# Designing a minibinder against a DUF4265 domain-containing protein

The target is a DUF4265 domain-containing protein from Bacillales.

Target sequence: MDHRIWLNGMEVFFVPGTVGLHICFDKRGREIEVLDVTPVAQGKYRIEETPIFNPCIALGDIIRVEEKQGIAYYVETVQKSGYVRYAWLLSKEAAVSREIHEFKQRITEHKGRWEQIFGGLLVIHLSKHSGVDVEAEMALILKRFEI

Starting binder sequence: RAKVRLVREEETVEDGGRIETNVFVFEDDDNGNRAVVRAIRTGDSLRIIITVYDDDGDELLRLTTDIKITRDNSRDDIRDEAQDVAEDSLDFVR

This is the structural model for those sequences.
């Protein structure tokens, strides 16, 4: 998908696809997460990847940053997407289970996104208006793996 | 991914067993950078804090995430996750 950006009398240019942005959330430059983003205006980006370490932004948010030396310092969220973040550490048995696989498909069917990283960390972004009670459904699934 | 070595592991228990903290220290064999991973469990919540230091002790990276955990997650599950996070974090700062 082609993206066009109008920047204060500058020529409009295409920004095809997404770019990796080093987004920093502290003043000392140490809380950095690299996320795929789409530029939407000067200093403003839409988040295109599931944030793992960032409670103040969500997938689909448009944020404003101040860029310094290749690092984008987070200033504010200018538009919220409405996604809610959920995260679980899964046991090894749960992580490979049919129940979790099918739940991932259910999340996708309701226009949510999921990512499983670091072996067993499952992060889910889903609209609060989806009609899926993620916490309740996960609790039922994970109860099967309790002794 | 960075080749890391677990150089220290420590567990503490507080508040009558309600708070369990596991600290794992991993060293990057190529440059001496270290990742300290603190996994703090309170009930069904787990807070993971990763801090990466260079070989001079200066902090290069700090990341925090809060996740849910079940009582069937073993300490080995947490250690495996800590190692994966440490490897990625040490690789990131290279």
């Amino acid at each position: 998908m082609d993206h066009r950006i109008w920047l204060n009398g500058m020529e409009v240019f295409f920004v095809p696809g997404t770019v990796g942005l080093h987004i920093c959330f502290d003043k000392r430059g140490r809380e950095i997460e690299v996320l795929d983003v789409t530029p939407v205006a000067q200093g403003k980006y839409r988040i295109e990847e599931t944030p793992i370490f960032n409670p103040c932004i969500a997938l689909g948010d448009i944020i404003r940053v101040e860029e310094k030396q290749g690092i984008a310092y987070y200033v504010e969220t200018v538009q919220k997407s409405g996604y809610v973040r959920y995260a679980w550490l899964l046991s090894k048995e749960a992580a490979v289970s049919r129940e979790i696989h099918e739940f991932k498909q259910r999340i996708t069917e309701h226009k949510g996104r999921w990512e499983q990283i670091f072996g067993g960390l499952l992060v889910i972004h889903l609209s609060k208006h989806s009609g899926v009670d993620v916490e309740a459904e996960m609790a039922l699934i994970l109860k099967r793996f309790e002794i | 991914r960075a080749k890391v070595r677990l150089v220290r592991e420590e567990e503490t228990v507080e508040d009558g067993g309600r708070i369990e903290t596991n600290v794992f220290v991993f060293e990057d064999d190529d440059n001496g950078n270290r990742a300290v991973v603190r996994a703090i469990r309170t009930g069904d919540s787990l807070r993971i804090i990763i801090t990466v230091y260079d070989d001079d002790g200066d902090e290069l990276l700090r990341l925090t995430t809060d996740i849910k955990i079940t009582r069937d997650n073993s300490r080995d599950d947490i250690r495996d996750e800590a190692q994966d996070v440490a490897e990625d974090s040490l690789d990131f700062v290279r």

All structures and binding outcomes here are computed predictions, not measurements.

## Candidate 1

Binder K68, on strand 5, forms backbone hydrogen bonds with target A87 and L89 and lies against W88. Binder D84, on helix 1, touches target F118. What does K68->V/D84->I do?

The pair is predicted to diminish binding sharply, and the starting design remains the parent. No reliable bound structure emerges, so neither mutation can be singled out.

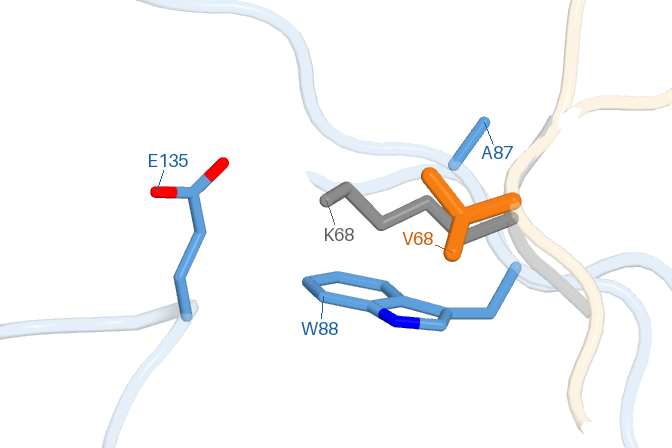
K68->V with target A87, W88 and E135; close-ups show the old side chain in gray, the new one in orange and target residues in blue. Only one of the repeated predictions is pictured each time, with dashes for its possible hydrogen bonds; only those that persist from model to model count as bonds in the text.

## Candidate 2

In the loop after strand 5, binder N73 rests against target L89. How does N73->V fare?

Predicted binding is about the same, and the parent stays. Valine reaches target L90 and S91 as well as L89, and the binder gains contacts with target E31 and I32. Lost hydrogen bonds to target R85 may offset these additions.

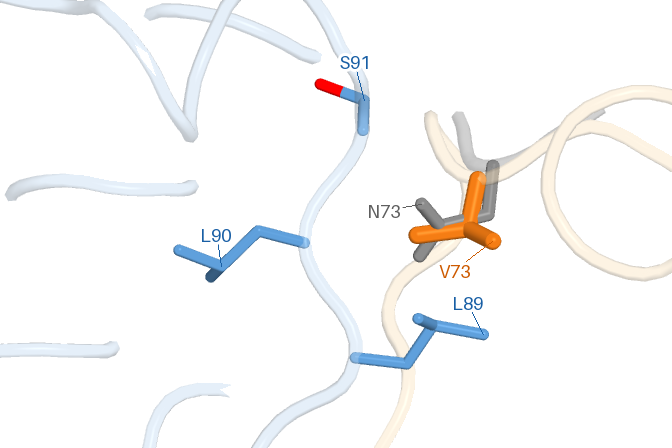
N73->V with target L89, L90 and S91.

## Candidate 3

Binder T65, on strand 5, touches target F53 and hydrogen-bonds to target R85 and the I52 backbone. What follows from T65->E?

This mutation is predicted to diminish binding greatly and is dropped. The binder's placement becomes uncertain. Although target R85 offers a positive charge, a carboxylate may be costly to bury beside nonpolar I52 and F53.

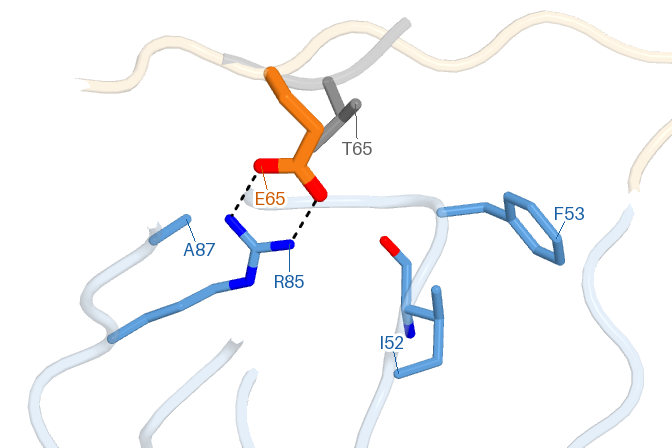
T65->E with target I52, F53, R85 and A87.

## Candidate 4

Binder T65 meets target I52, F53 and R85, while binder loop residue D72 touches target E146. How does T65->L/D72->F compare with the parent?

Predicted binding holds roughly level, so the pair is not adopted. Leucine nestles against target I52, F53 and L121, phenylalanine keeps the E146 contact, and binder E59 loses its salt bridge to target R30. Nonpolar packing plausibly compensates for threonine's hydrogen bonds.

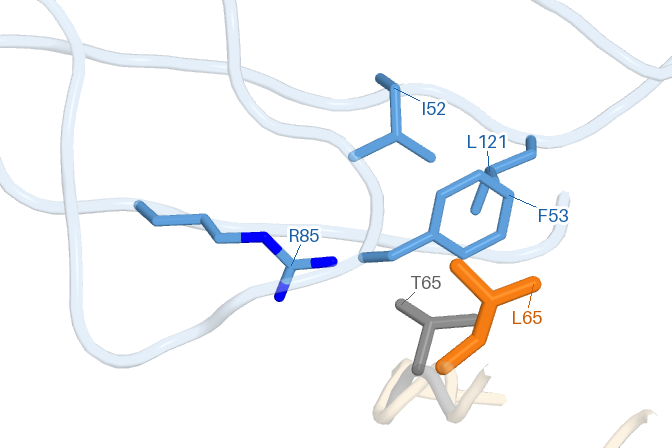
T65->L with target I52, F53, R85 and L121.

## Candidate 5

Binder K68 runs alongside target A87 to L89, and binder D72 sits by target E146. What happens with K68->L/D72->I?

Together they are predicted to diminish binding steeply, and the parent is retained. The complex cannot be modelled with confidence. Both candidates that replace K68 fare badly, suggesting that its long, charged side chain matters, but each carries a second mutation.

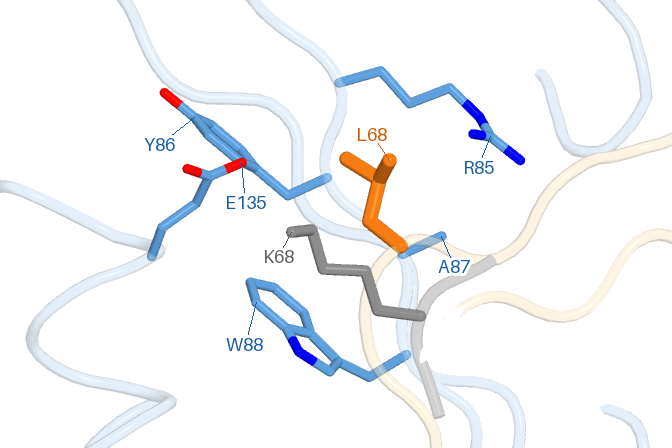
K68->L, superimposed on the parent's pose, with target R85, Y86, A87, W88 and E135.

## Candidate 6

Binder T65 offers both a hydroxyl and a methyl group near target I52, F53 and R85. What is the effect of T65->N?

Asparagine is predicted to diminish binding, so threonine stays. No dependable arrangement is found. Given that leucine is tolerated in candidate 4 and glutamate is not in candidate 3, this site probably needs some nonpolar surface more than extra hydrogen-bonding groups.

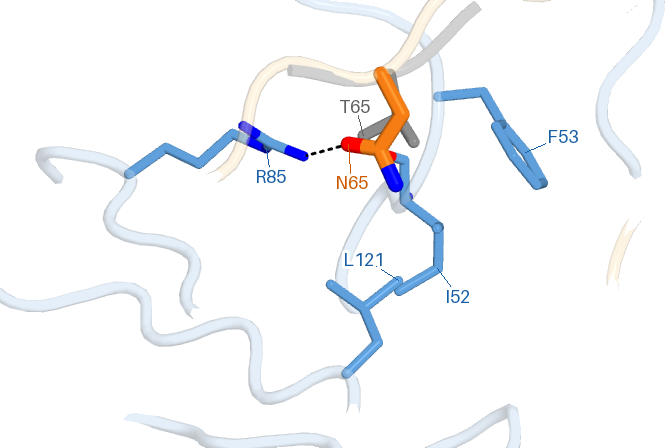
T65->N with target I52, F53, R85 and L121.

## Candidate 7

Binder L63, on strand 5, leans on target F53, and binder D84 on target F118. Where does L63->A/D84->S lead?

The combination is predicted to diminish binding heavily and is set aside. It yields no trustworthy complex. Smaller side chains may leave the two aromatic rings poorly covered, though each mutation's share is unknown.

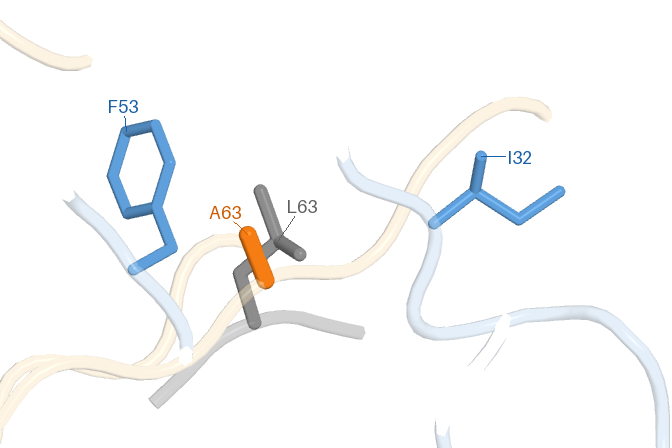
L63->A with target I32 and F53.

## Candidate 8

Binder D72 contacts target E146, while binder I78, on helix 1, only grazes target L89. What comes of D72->W/I78->L?

Binding is predicted to diminish markedly, and neither mutation is kept. With the binder's position unresolved, contacts give no explanation. Tryptophan's bulk or altered packing around the helix could be responsible.

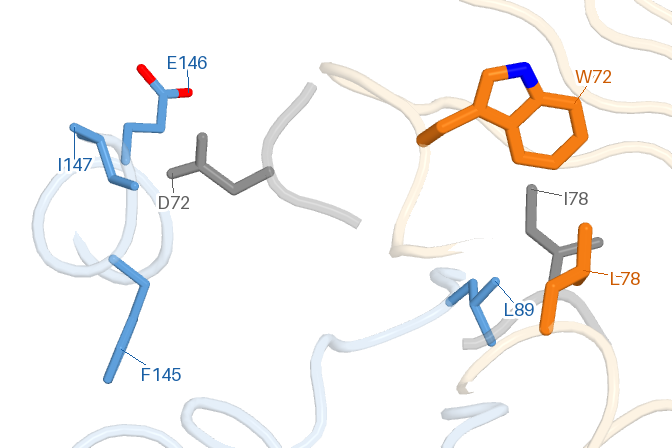
D72->W/I78->L, overlaid on the parent's pose, with target L89, F145, E146 and I147.

## Candidate 9

On helix 1, binder V85 touches target F118. How does V85->M affect binding?

It is predicted to boost binding greatly, and this candidate becomes the parent. Methionine still meets target F118, and binder I50 now reaches target F53, although binder E59 loses its packing and salt bridge with target R30. A longer, flexible nonpolar side chain probably fits the aromatic surface better, and methionine also suits a helix better than valine does.

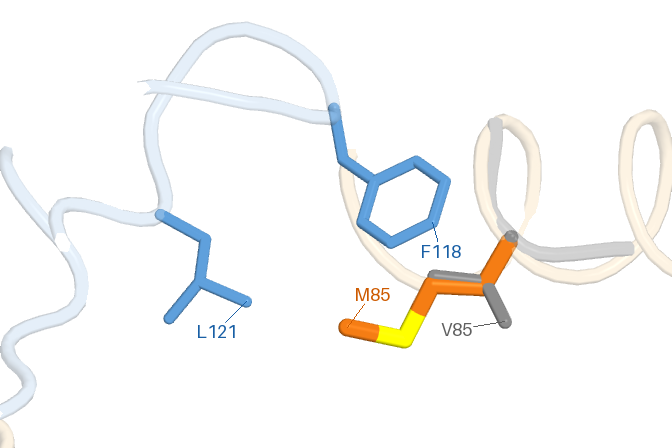
V85->M with target F118 and L121.

## Candidate 10

In the current parent, binder D72 hydrogen-bonds to target S91 and touches F145. Binder N73 lies against target L89 and hydrogen-bonds to its backbone. What does D72->E/N73->R bring?

These mutations are predicted to diminish binding severely and are discarded. No convincing bound structure results. Two longer, charged side chains may fit poorly where the loop approaches the target closely.

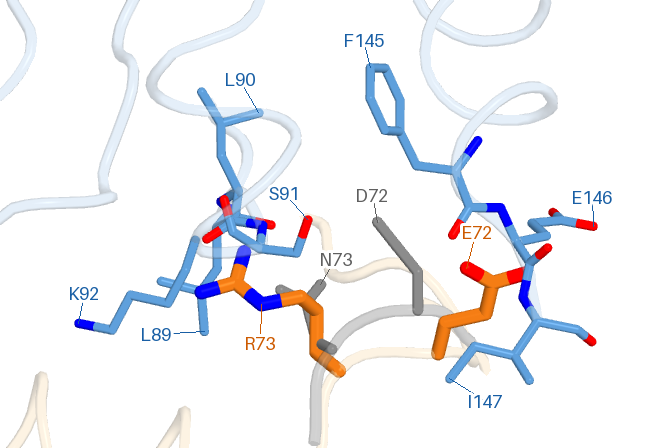
D72->E/N73->R, placed on the parent's pose, with target L89 to K92 and F145 to I147.

## Candidate 11

Binder E81, on helix 1, touches target L89 and F118 and hydrogen-bonds to the G120 backbone. Binder D72 meets target S91 and F145. How does D72->N/E81->S turn out?

A large boost to binding is predicted, and both mutations pass into the new parent. Asparagine keeps the contact with target F145 but not the bond to S91. Serine hydrogen-bonds to the backbone of target F118, and binder D84 gains a bond to that of target G119. The smaller serine may let the helix settle against this target loop, but the two mutations are not tested separately.

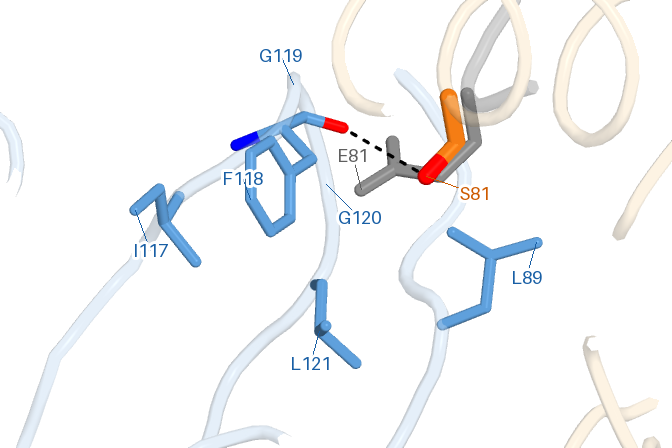
E81->S with target L89 and I117 to L121.

## Candidate 12

Binder I67, on strand 5, sits among target A87, L89 and L121. Binder N73 touches target L89 and bonds to its backbone. What results from I67->A/N73->V?

The pair is predicted to boost binding and is carried forward. Alanine contacts target A87 and W88, while valine spans target L89, L90 and S91. Binder L46 also reaches target L89, and binder D77 meets target S91. Valine alone makes little difference in candidate 2, so the gain may depend on alanine making room or on the mutations adopted since.

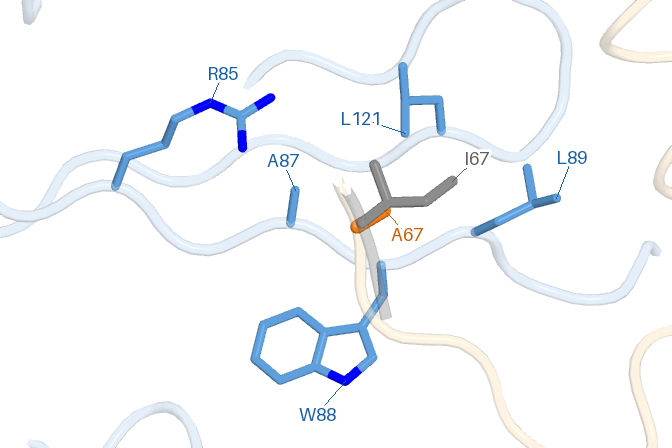
I67->A with target R85, A87, W88, L89 and L121.

## Candidate 13

Binder D84 now rests on target F118 and hydrogen-bonds to the G119 backbone. What happens with D84->E?

Predicted binding is essentially unchanged, and the parent keeps aspartate. Glutamate makes the same contacts, suggesting that there is room for either length of acidic side chain.

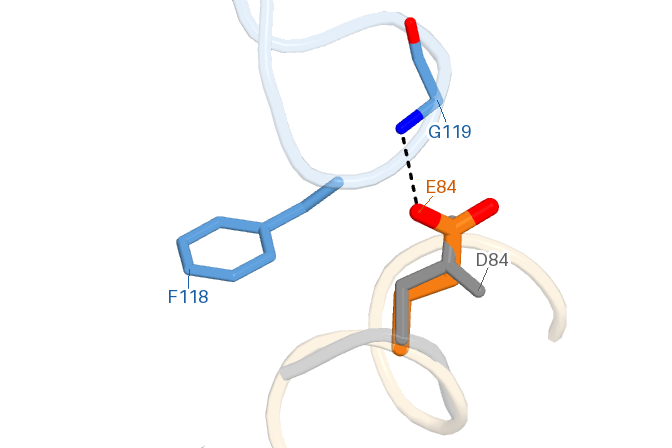
D84->E with target F118 and G119.

## Candidate 14

Binder M85 lies against target F118. How does the interface respond to M85->K?

Lysine is predicted to diminish binding substantially, so methionine stays. The contact with target F118 persists, but binder I50 and T65 lose target F53, and binder F92 loses target H22. A charge in this nonpolar patch probably unsettles the surrounding packing, outweighing a new salt bridge from binder R71 to target E146.

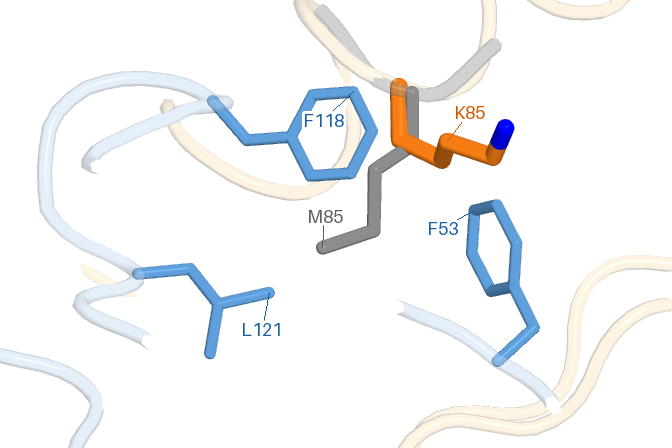
M85->K with target F53, F118 and L121.

## Candidate 15

Binder R62, on strand 5, shares a backbone hydrogen bond with target R30. What does R62->V do?

The mutation leaves predicted binding about where it is and is not retained. The backbone bond survives, and binder E59 gains a salt bridge with target R28. Because this position interacts through its main chain, its side chain likely matters little.

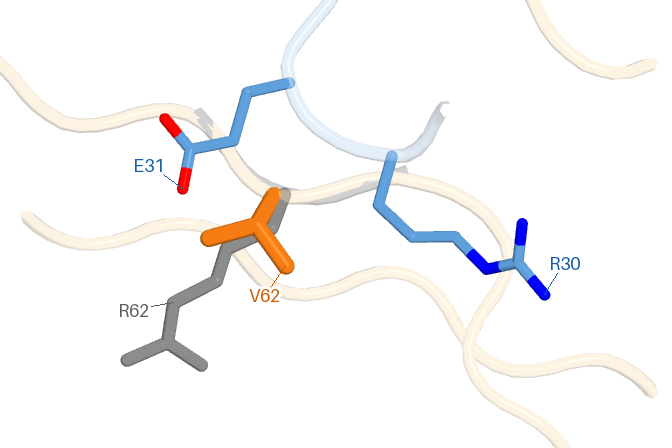
R62->V with target R30 and E31.

## What this target wants from a binder

The best design is candidate 12, which carries I67->A/D72->N/N73->V/E81->S/V85->M. It is predicted to bind far better than the start, with a confidently modelled interface.

Final binder sequence: RAKVRLVREEETVEDGGRIETNVFVFEDDDNGNRAVVRAIRTGDSLRIIITVYDDDGDELLRLTTDAKITRNVSRDDIRDSAQDMAEDSLDFVR

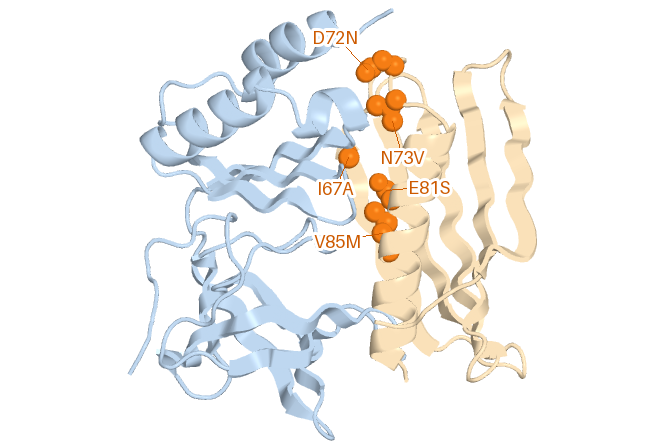
The final complex, with the target in pale blue, the binder in pale orange and side chains that differ from the start as orange spheres.

The predictions favor a binder whose strand 5 hydrogen-bonds through its backbone to target R30, R85, A87 and L89. Binder I50, L63 and T65 cover target F53, and position 65 appears to need an at least partly nonpolar side chain, such as threonine or leucine. Lysine is the safest choice at binder position 68, where in the final design it lies against target W88 and forms a salt bridge with E135.

On helix 1, the clearest preference is for methionine at position 85, against target F118. Nearby, the predictions favor serine at binder position 81, tested only alongside N72, and either acidic residue at 84; both positions hydrogen-bond to the target's backbone. Binder D77 and D80 pair with target K92, and binder F92 covers target H22, I32 and V34. In the binder loop, compact, uncharged N72 and V73 do well, the latter in combination with a small A67 on the strand.

The predictions argue against glutamate or asparagine at binder position 65 and lysine at 85. Less certainly, since these mutations come only in pairs, they also disfavor replacing binder K68 with a nonpolar residue, trimming L63, removing the acid at 84, combining W72 with L78, and placing longer charged residues at 72 and 73.